The target is a LuxR-family regulatory protein from Pontibacter, or possibly one domain of it. Its site spans helices and adjoining loops, mixing charged, polar and hydrophobic side chains.

Target sequence: MLKNVQLLNKQECQVIAYLADGLTHEQIGKKLEWSELTVESRLEEMMRKLNMSHSYQLISWAYLEGVLK

Starting antibody Fv: VH: EVQLVQSGAEVKKPGESLKISCKGSGYNFTLSQIGWVRQMPGKGLEWMGMIVVNDSDSRYSPSFQGQVTISADKSITTAYLQWSSLKASDTAMYYCARLTGFKSEGESAPWGQGTLVTVSS VL: DIVMTQTPLSSPVTLGQPASISCRSSQSNIYSFAYKRLSWLQQRPGQPPRLLIYKVSNRASGVPDRFSGSGAGTDFTLKISRVEAEDVGVYYCMQIVNFIGTFGGGTKVEIK

Folding the sequences together gives this model.
């Protein structure tokens, strides 16, 4: 079944990958030259686009859809 | 140490363009999100939009989408708010603010002093 | 769209007495980090707003300890333990969700 994988760009997928690697929002921000607020706002946008209610669902979704291995 | 200094008051006529500025000081401007807020005379605060400075990613409240342009120039640590064609209803005080809600940034979250824009015939 | 409702709209307070301002969000934002980003702003007469409280309960730099914030979910409170003359002004709650900020309608604190 095709999911909403096409709704996320490469940078968004990178954020999920960092989250799955256990980085904090602040650490992700340092990687991408964003504030913690920006990281959280990006995650909120992804959750809204994918109709999710928690960031843990982004990680689970990414493995199920093959975005992460 | 981050301070936001806005450009001076403007008196304009309907139909004229305008670009007002918000200059930050300090190296962390690129990590900033700069918001723009309108306050009409005698009224409360209204969110207009914001920019994620490092990405030049501007986001707008639905009420202001297509009405203004928000931009930034990292090389001079300045954010901008622009109108292509002013209306009398644009008469207001305009504030910029460095947005934060986090400890690493929350202790340095200044607001600009405001730019009064008056649009009248 | 999130609506933030402040009460009271006006809070006349005797000097030295406490004041309490409530802010209620129309949504709990359970899938958002916004419940941790509730801020309070102070706008003294003729001045720009300034940050008082961030992340619900943390005082910004230079804010006296007579200001405290609390809350969870949809309900948030700003308290001033003993109002001083310099505390006159309008107070706003604020959140940012999905790059959109929302302000409460404001609460005017005045000495009476």
């Amino acid at each position: 079944m095709l999911k909403n994988v096409q709704l996320l760009n490469k940078q968004e997928c990178q954020v999920i990958a960092y989250l799955a690697d256990g980085l904090t929002h602040e650490q992700i921000g340092k990687k991408l030259e964003w504030s913690e607020l920006t990281v959280e706002s990006r995650l909120e946008e992804m959750m809204r686009k994918l109709n999710m209610s928690h960031s843990y669902q982004l990680i689970s979704w990414a493995y199920l859809e093959g975005v992460l291995k | 140490e981050v301070q936001l200094v806005q450009s001076g008051a403007e008196v304009k006529k309907p139909g004229e363009s305008l670009k007002i500025s918000c200059k930050g000081s300090g190296y962390n401007f690129t990590l900033s999100q700069i918001g723009w807020v309108r306050q009409m005379p005698g009224k409360g605060l209204e969110w207009m939009g914001m920019i994620v400075v490092n990405d030049s990613d501007s986001r707008y409240s639905p009420s202001f989408q297509g009405q203004v342009t928000i931009s930034a120039d990292k090389s001079i640590t300045t954010a901008y708010l622009q109108w292509s064609s002013l209306k009398a209803s644009d008469t207001a005080m305009y504030y910029c603010a460095r947005l934060t809600g986090f400890k690493s940034e929350g202790e340095s979250a200044p607001w600009g002093q405001g730019t009064l824009v008056t649009v009248s015939s | 769209d999130i609506v933030m409702t402040q009460t009271p709209l006006s809070s006349p307070v005797t000097l030295g007495q406490p004041a309490s301002i409530s802010c209620r969000s129309s949504q709990s934002n359970i899938y958002s980090f916004a419940y941790k980003r509730l801020s309070w702003l102070q706008q003294r007469p003729g001045q720009p707003p300034r940050l008082l409280i961030y992340k619900v309960s943390n005082r910004a730099s230079g804010v006296p300890d007579r200001f405290s914030g609390s809350g969870a979910g949809t309900d948030f409170t700003l308290k001033i333990s003993r109002v001083e003359a310099e505390d006159v002004g309008v107070y706003y709650c604020m959140q940012i969700v999905n790059f959109i900020g929302t302000f409460g309608g404001g609460t005017k604190v005045e000495i009476k």

All structures and outcomes here come from computation, and no affinity has been measured. Numbering is sequential along each chain. Binder residues carry the prefix VH or VL, and all others belong to the target. Each step makes one replacement in the reference, the best design so far, and is judged against it.

Problem 1. VH Phe102, in CDR-H3, rests against the target's helical Glu36. What does tryptophan in its place do?

Solution. Predicted binding is about the same, so the reference stays. The larger ring touches Lys30 instead, apparently an even trade.

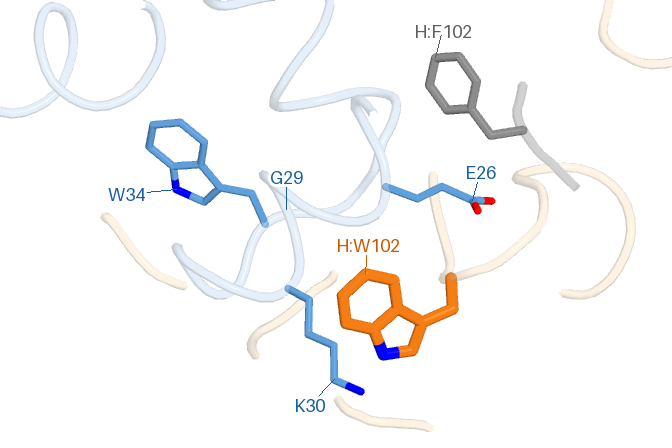
Tryptophan (orange, new) in place of VH Phe102 (gray, old, overlaid on the new pose), with target Glu26, Gly29, Lys30 and Trp34 in blue. Here and below, any dashes link polar atoms that lie close in one sampled model; some don't hold up in repeat predictions, and the text doesn't count them.

Problem 2. How does leucine in place of VH Phe102 fare beside Glu36?

Solution. Computed binding hardly moves, and phenylalanine remains. Leucine also reaches Glu36, suggesting that this contact needs no aromatic ring.

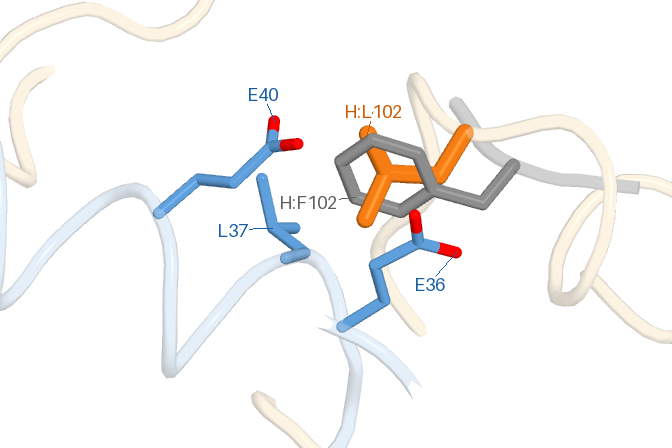
Leucine in place of VH Phe102, near Glu36, Leu37 and Glu40.

Problem 3. VH Val52, in CDR-H2, touches helical Thr38. What follows from isoleucine in its place?

Solution. The predicted effect is neutral, so valine stays. Isoleucine keeps the Thr38 contact, while VH Asn54 gains a hydrogen bond to the Leu32 backbone. An extra methylene seems tolerable.

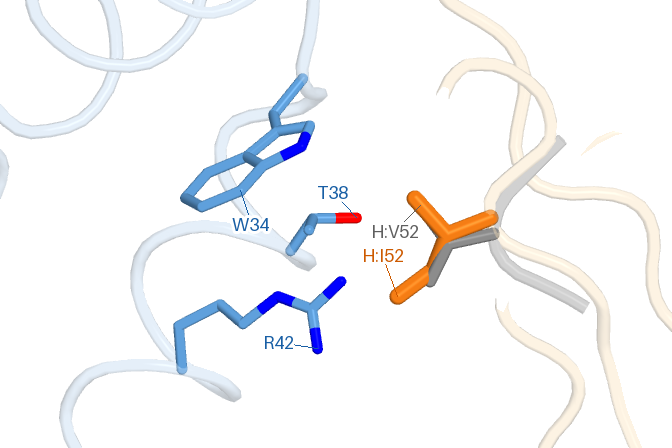
Isoleucine in place of VH Val52, with Trp34, Thr38 and Arg42.

Problem 4. What about histidine in place of VH Val52, against the same threonine?

Solution. This variant is predicted to bind more weakly and is set aside. Histidine still meets Thr38 and VL Ile96 picks up Leu37, but VH Asp55 loses its hydrogen bond to Trp34. The polar ring may disturb its neighbours.

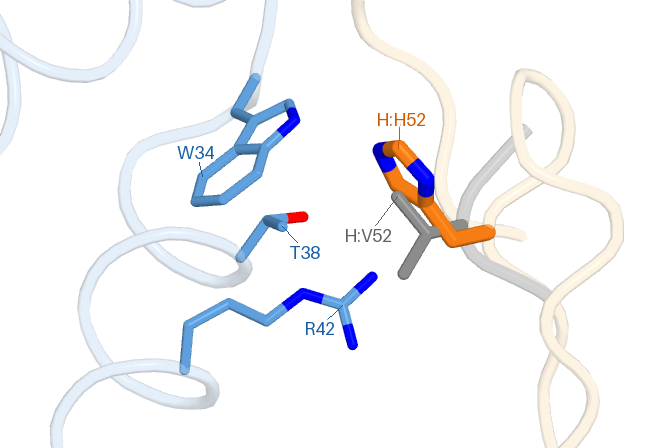
Histidine in place of VH Val52, with Trp34, Thr38 and Arg42.

Problem 5. VL Ser32, in CDR-L1, hydrogen-bonds to Glu44. How does glutamate in its place compare?

Solution. Predicted binding is stronger, making this the reference. VL Glu32 exchanges Glu44 for a backbone-to-backbone hydrogen bond with Ser53, contact with His54, and hydrogen bonds to the side chain and backbone of Ser55. Engaging this junction of loop and helix plausibly accounts for the gain.

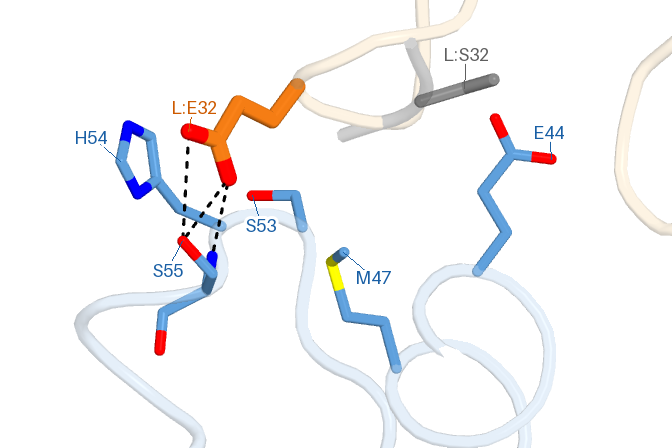
Glutamate in place of VL Ser32, with Glu44, Ser53, His54 and Ser55.

Problem 6. VH Gln33, in CDR-H1, lies against Leu37 and hydrogen-bonds to Thr38. What happens with tyrosine in its place?

Solution. Computed binding goes down, and the reference holds. Tyrosine retains Leu37 but loses the bond to Thr38, probably because its rigid ring cannot position a polar group as glutamine does.

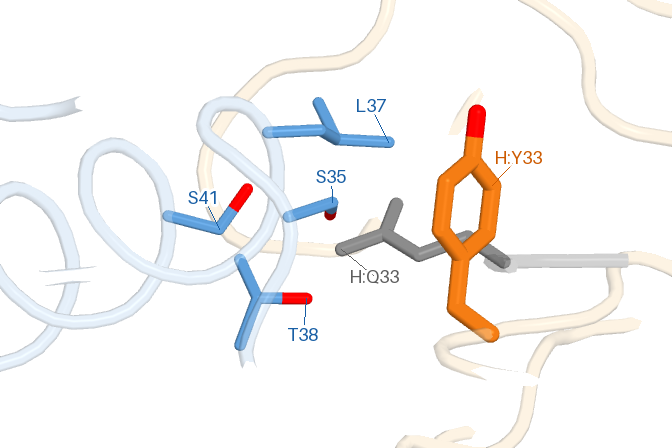
Tyrosine in place of VH Gln33, with Ser35, Leu37, Thr38 and Ser41.

Problem 7. What does aspartate in place of VH Gln33 do beside Leu37 and Thr38?

Solution. It is predicted to improve binding and joins the reference. Aspartate hydrogen-bonds to both Ser35 and Thr38 while touching Leu37. A short carboxylate seems to suit these hydroxyls, even though VH Leu31 loses contact with Trp34 and VL Phe99 with Glu45.

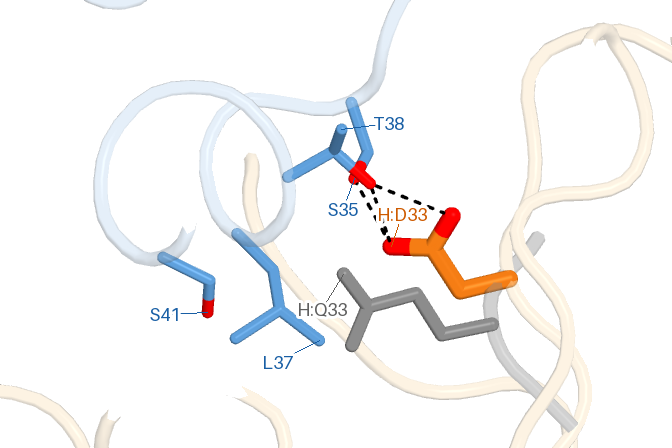
Aspartate in place of VH Gln33, with Ser35, Leu37, Thr38 and Ser41.

Problem 8. VL Phe99, in CDR-L3, covers Thr38, Ser41 and Arg42. What is the effect of leucine in its place?

Solution. The predicted effect is negative, so phenylalanine is kept. Leucine reaches only Ser41. Contacts also shift elsewhere, but the likeliest cause is losing a broad ring that spans a helical turn.

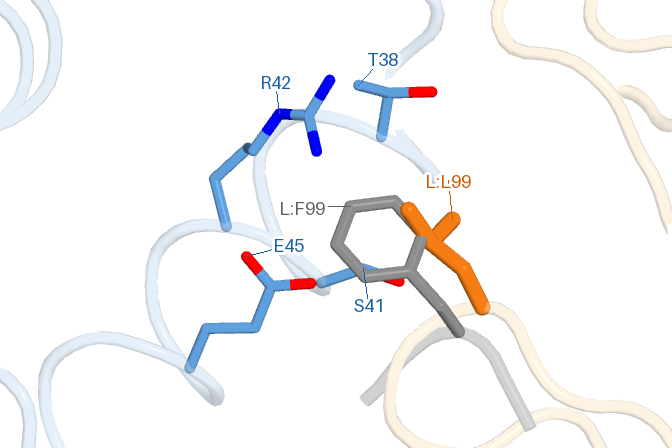
Leucine in place of VL Phe99, with Thr38, Ser41, Arg42 and Glu45.

Problem 9. VH Phe102 now touches Glu26, Ser35 and Glu36. How does tyrosine in its place fare?

Solution. This step leaves predicted binding similar and the reference unchanged. Tyrosine retains only Glu26, which suggests that the other contacts contribute little.

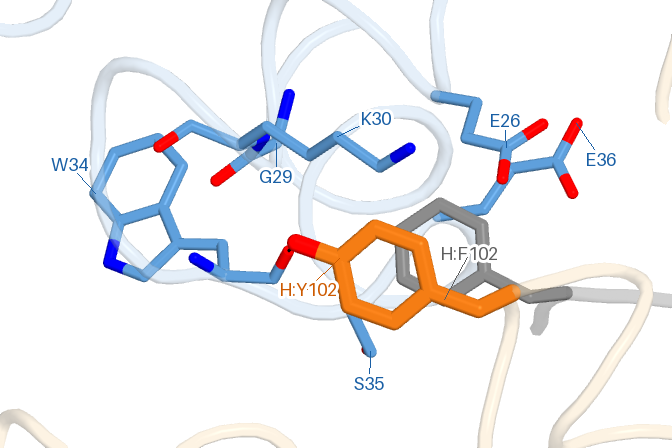
Tyrosine in place of VH Phe102, near Glu26, Ser35 and Glu36.

Problem 10. VL Phe33, in CDR-L1, nestles among His25, Glu40, Leu43, Glu44 and Met47. What comes of tyrosine in its place?

Solution. Computed binding stays level, and the replacement is not kept. The ring has the same partners, so its hydroxyl apparently adds little. Elsewhere VH Phe102 gains contacts while VL Glu32 and VL Asn98 lose some packing.

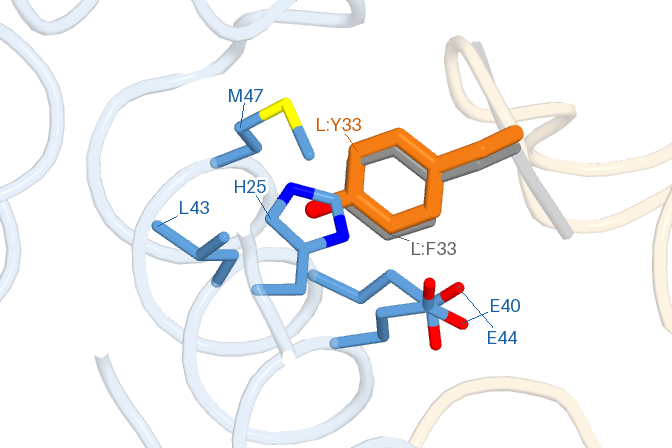
Tyrosine in place of VL Phe33, among His25, Glu40, Leu43, Glu44 and Met47.

Problem 11. VH Asp33 bonds to Ser35 and Thr38 and touches Leu37. What does leucine in its place do?

Solution. It is predicted to impair binding, so aspartate stays. Leucine leans on Leu37 and Thr38, but its side chain cannot hydrogen-bond. Given the similar shapes, the missing polar group is the probable cause.

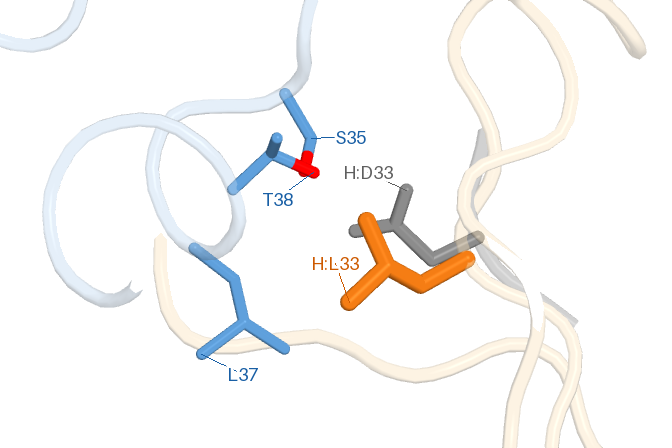
Leucine in place of VH Asp33, with Ser35, Leu37 and Thr38.

Problem 12. VL Glu32 engages Ser53, His54 and Ser55. What happens with serine in its place, as at the start?

Solution. Predicted binding is little changed, and glutamate remains. Serine keeps the Ser53 backbone bond and the His54 contact but loses Ser55. The starting serine lacked those retained contacts, so the gain in step 5 may reflect how the loop sits more than the carboxylate itself.

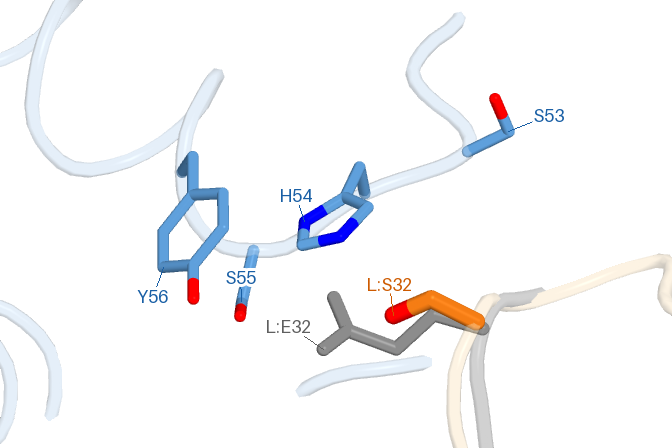
Serine in place of VL Glu32, with Ser53, His54, Ser55 and Tyr56.

Problem 13. Along that same stretch, how does tyrosine in place of VL Glu32 compare?

Solution. The variant is predicted to bind about as tightly, leaving the reference intact. Tyrosine touches His54 and Ser55 and hydrogen-bonds to the latter. The Ser53 bond goes, while VH Ser104 gains one to Glu26. This position seems to accept varied side chains.

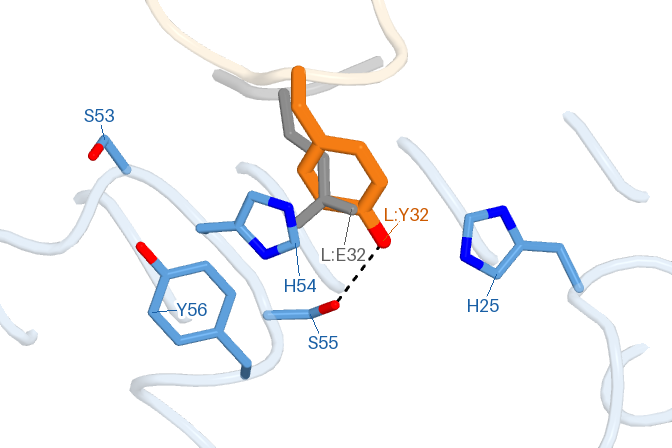
Tyrosine in place of VL Glu32, near His25, Ser53, His54 and Ser55.

Problem 14. VL Val97, in CDR-L3, only grazes Glu44. What follows from isoleucine in its place?

Solution. Computed binding holds steady, and valine stays. Isoleucine is just as peripheral, presumably too far out to matter.

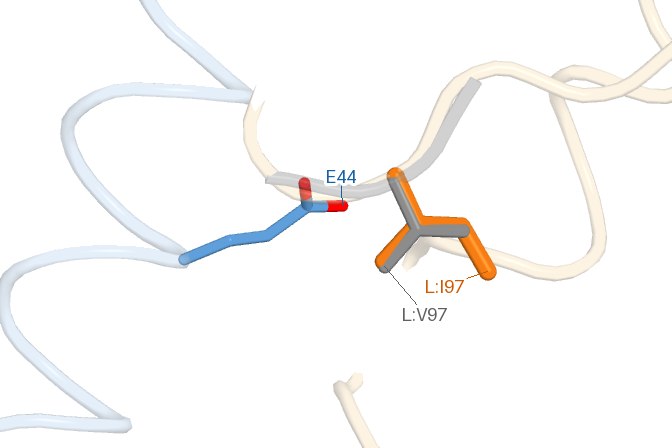
Isoleucine in place of VL Val97, near Glu44.

Problem 15. VL Asn98, in CDR-L3, touches Glu44 and Glu45, and its backbone hydrogen-bonds to Glu44. What does glutamate in its place do?

Solution. Computed binding goes up, and this becomes the reference. Glutamate preserves those contacts and adds packing and a salt bridge with Arg48, while VL Phe99 regains Glu45. The new charge pair probably outweighs repulsion from nearby Glu45.

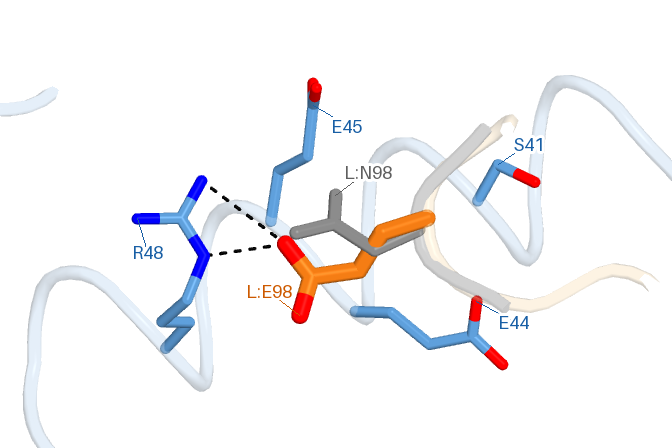
Glutamate in place of VL Asn98, with Ser41, Glu44, Glu45 and Arg48.

Problem 16. VH Val52 still sits against Thr38. What is the effect of tyrosine in its place?

Solution. Predicted binding is weaker, so valine is retained. Tyrosine touches Trp34, Ser35 and Thr38 and bonds to the Glu33 backbone, but VH Asp55 no longer lies against Trp34. As with histidine, a ring may crowd this neighbour, despite making contacts of its own.

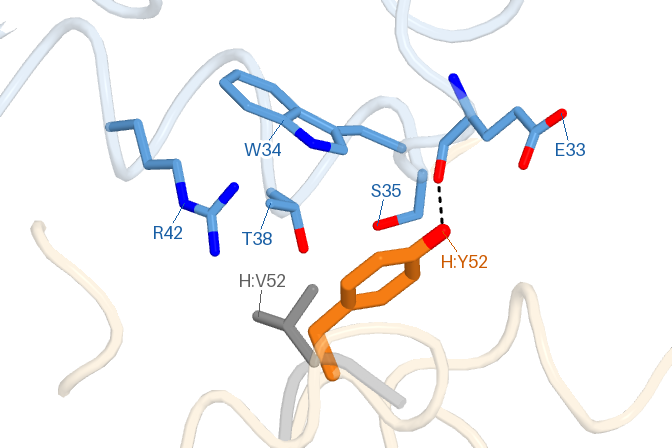
Tyrosine in place of VH Val52, with Glu33, Trp34, Ser35 and Thr38.

Problem 17. VH Leu31, in CDR-H1, contacts Glu33 in a target loop. How does serine in its place fare?

Solution. The predicted effect is negligible, and leucine stays. Serine still touches Glu33 and forms a backbone-to-backbone bond with Ser35, while VH Asn54 bonds to the Leu32 backbone. Hydrophobic bulk appears dispensable here.

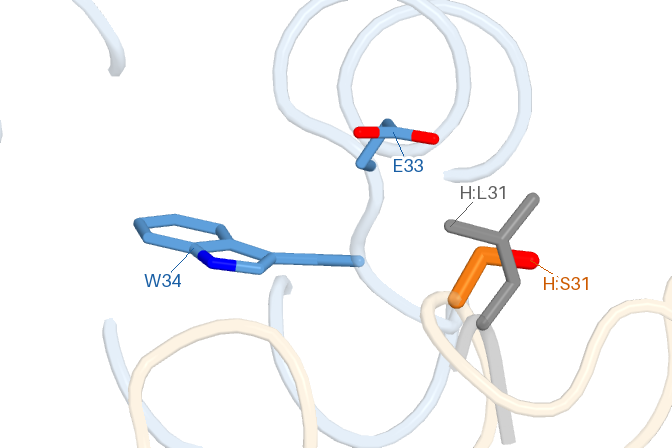
Serine in place of VH Leu31, with Glu33 and Trp34.

The best design overall comes from step 15 and is predicted to bind far more tightly than the start. It carries aspartate in place of VH Gln33, glutamate in place of VL Ser32 and glutamate in place of VL Asn98.

Final sequence: VH: EVQLVQSGAEVKKPGESLKISCKGSGYNFTLSDIGWVRQMPGKGLEWMGMIVVNDSDSRYSPSFQGQVTISADKSITTAYLQWSSLKASDTAMYYCARLTGFKSEGESAPWGQGTLVTVSS VL: DIVMTQTPLSSPVTLGQPASISCRSSQSNIYEFAYKRLSWLQQRPGQPPRLLIYKVSNRASGVPDRFSGSGAGTDFTLKISRVEAEDVGVYYCMQIVEFIGTFGGGTKVEIK

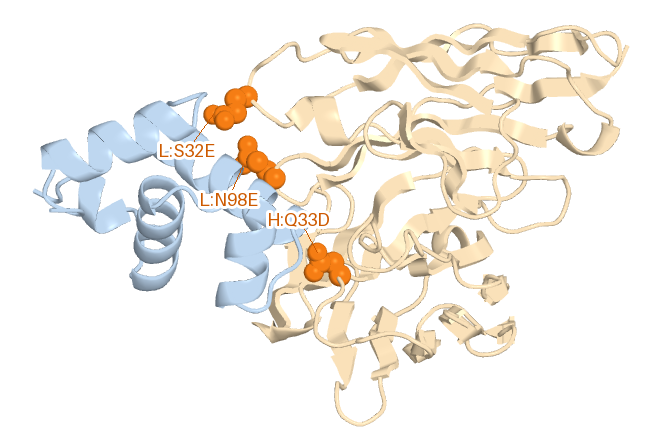
The final complex, with the target pale blue, the binder pale orange and side chains that differ from the start as orange spheres.

Against this target, the predictions favor a short hydrogen-bond acceptor at VH 33, facing Ser35 and Thr38, and an acidic side chain at VL 98 that reaches Arg48. They prefer an aromatic ring to leucine at VL 99, and a compact aliphatic residue at VH 52. At VL 32 they favor contact with the stretch from Ser53 to Ser55, which glutamate provides, although serine and tyrosine do about as well once VH Asp33 is present. Either phenylalanine or tyrosine suits VL 33, beside Leu43 and Met47.

The modelled interface also includes salt bridges that no step tests: VH Asp55 and VH Asp57 with Arg42, VH Arg59 with Glu45, VL Arg37 with Glu40 and Glu44, and VL Lys55 with Glu36. The replacements tried at VH 31, VH 102 and VL 97 make little predicted difference. The predictions argue against rings at VH 52, leucine or tyrosine at VH 33, and giving up the ring at VL 99.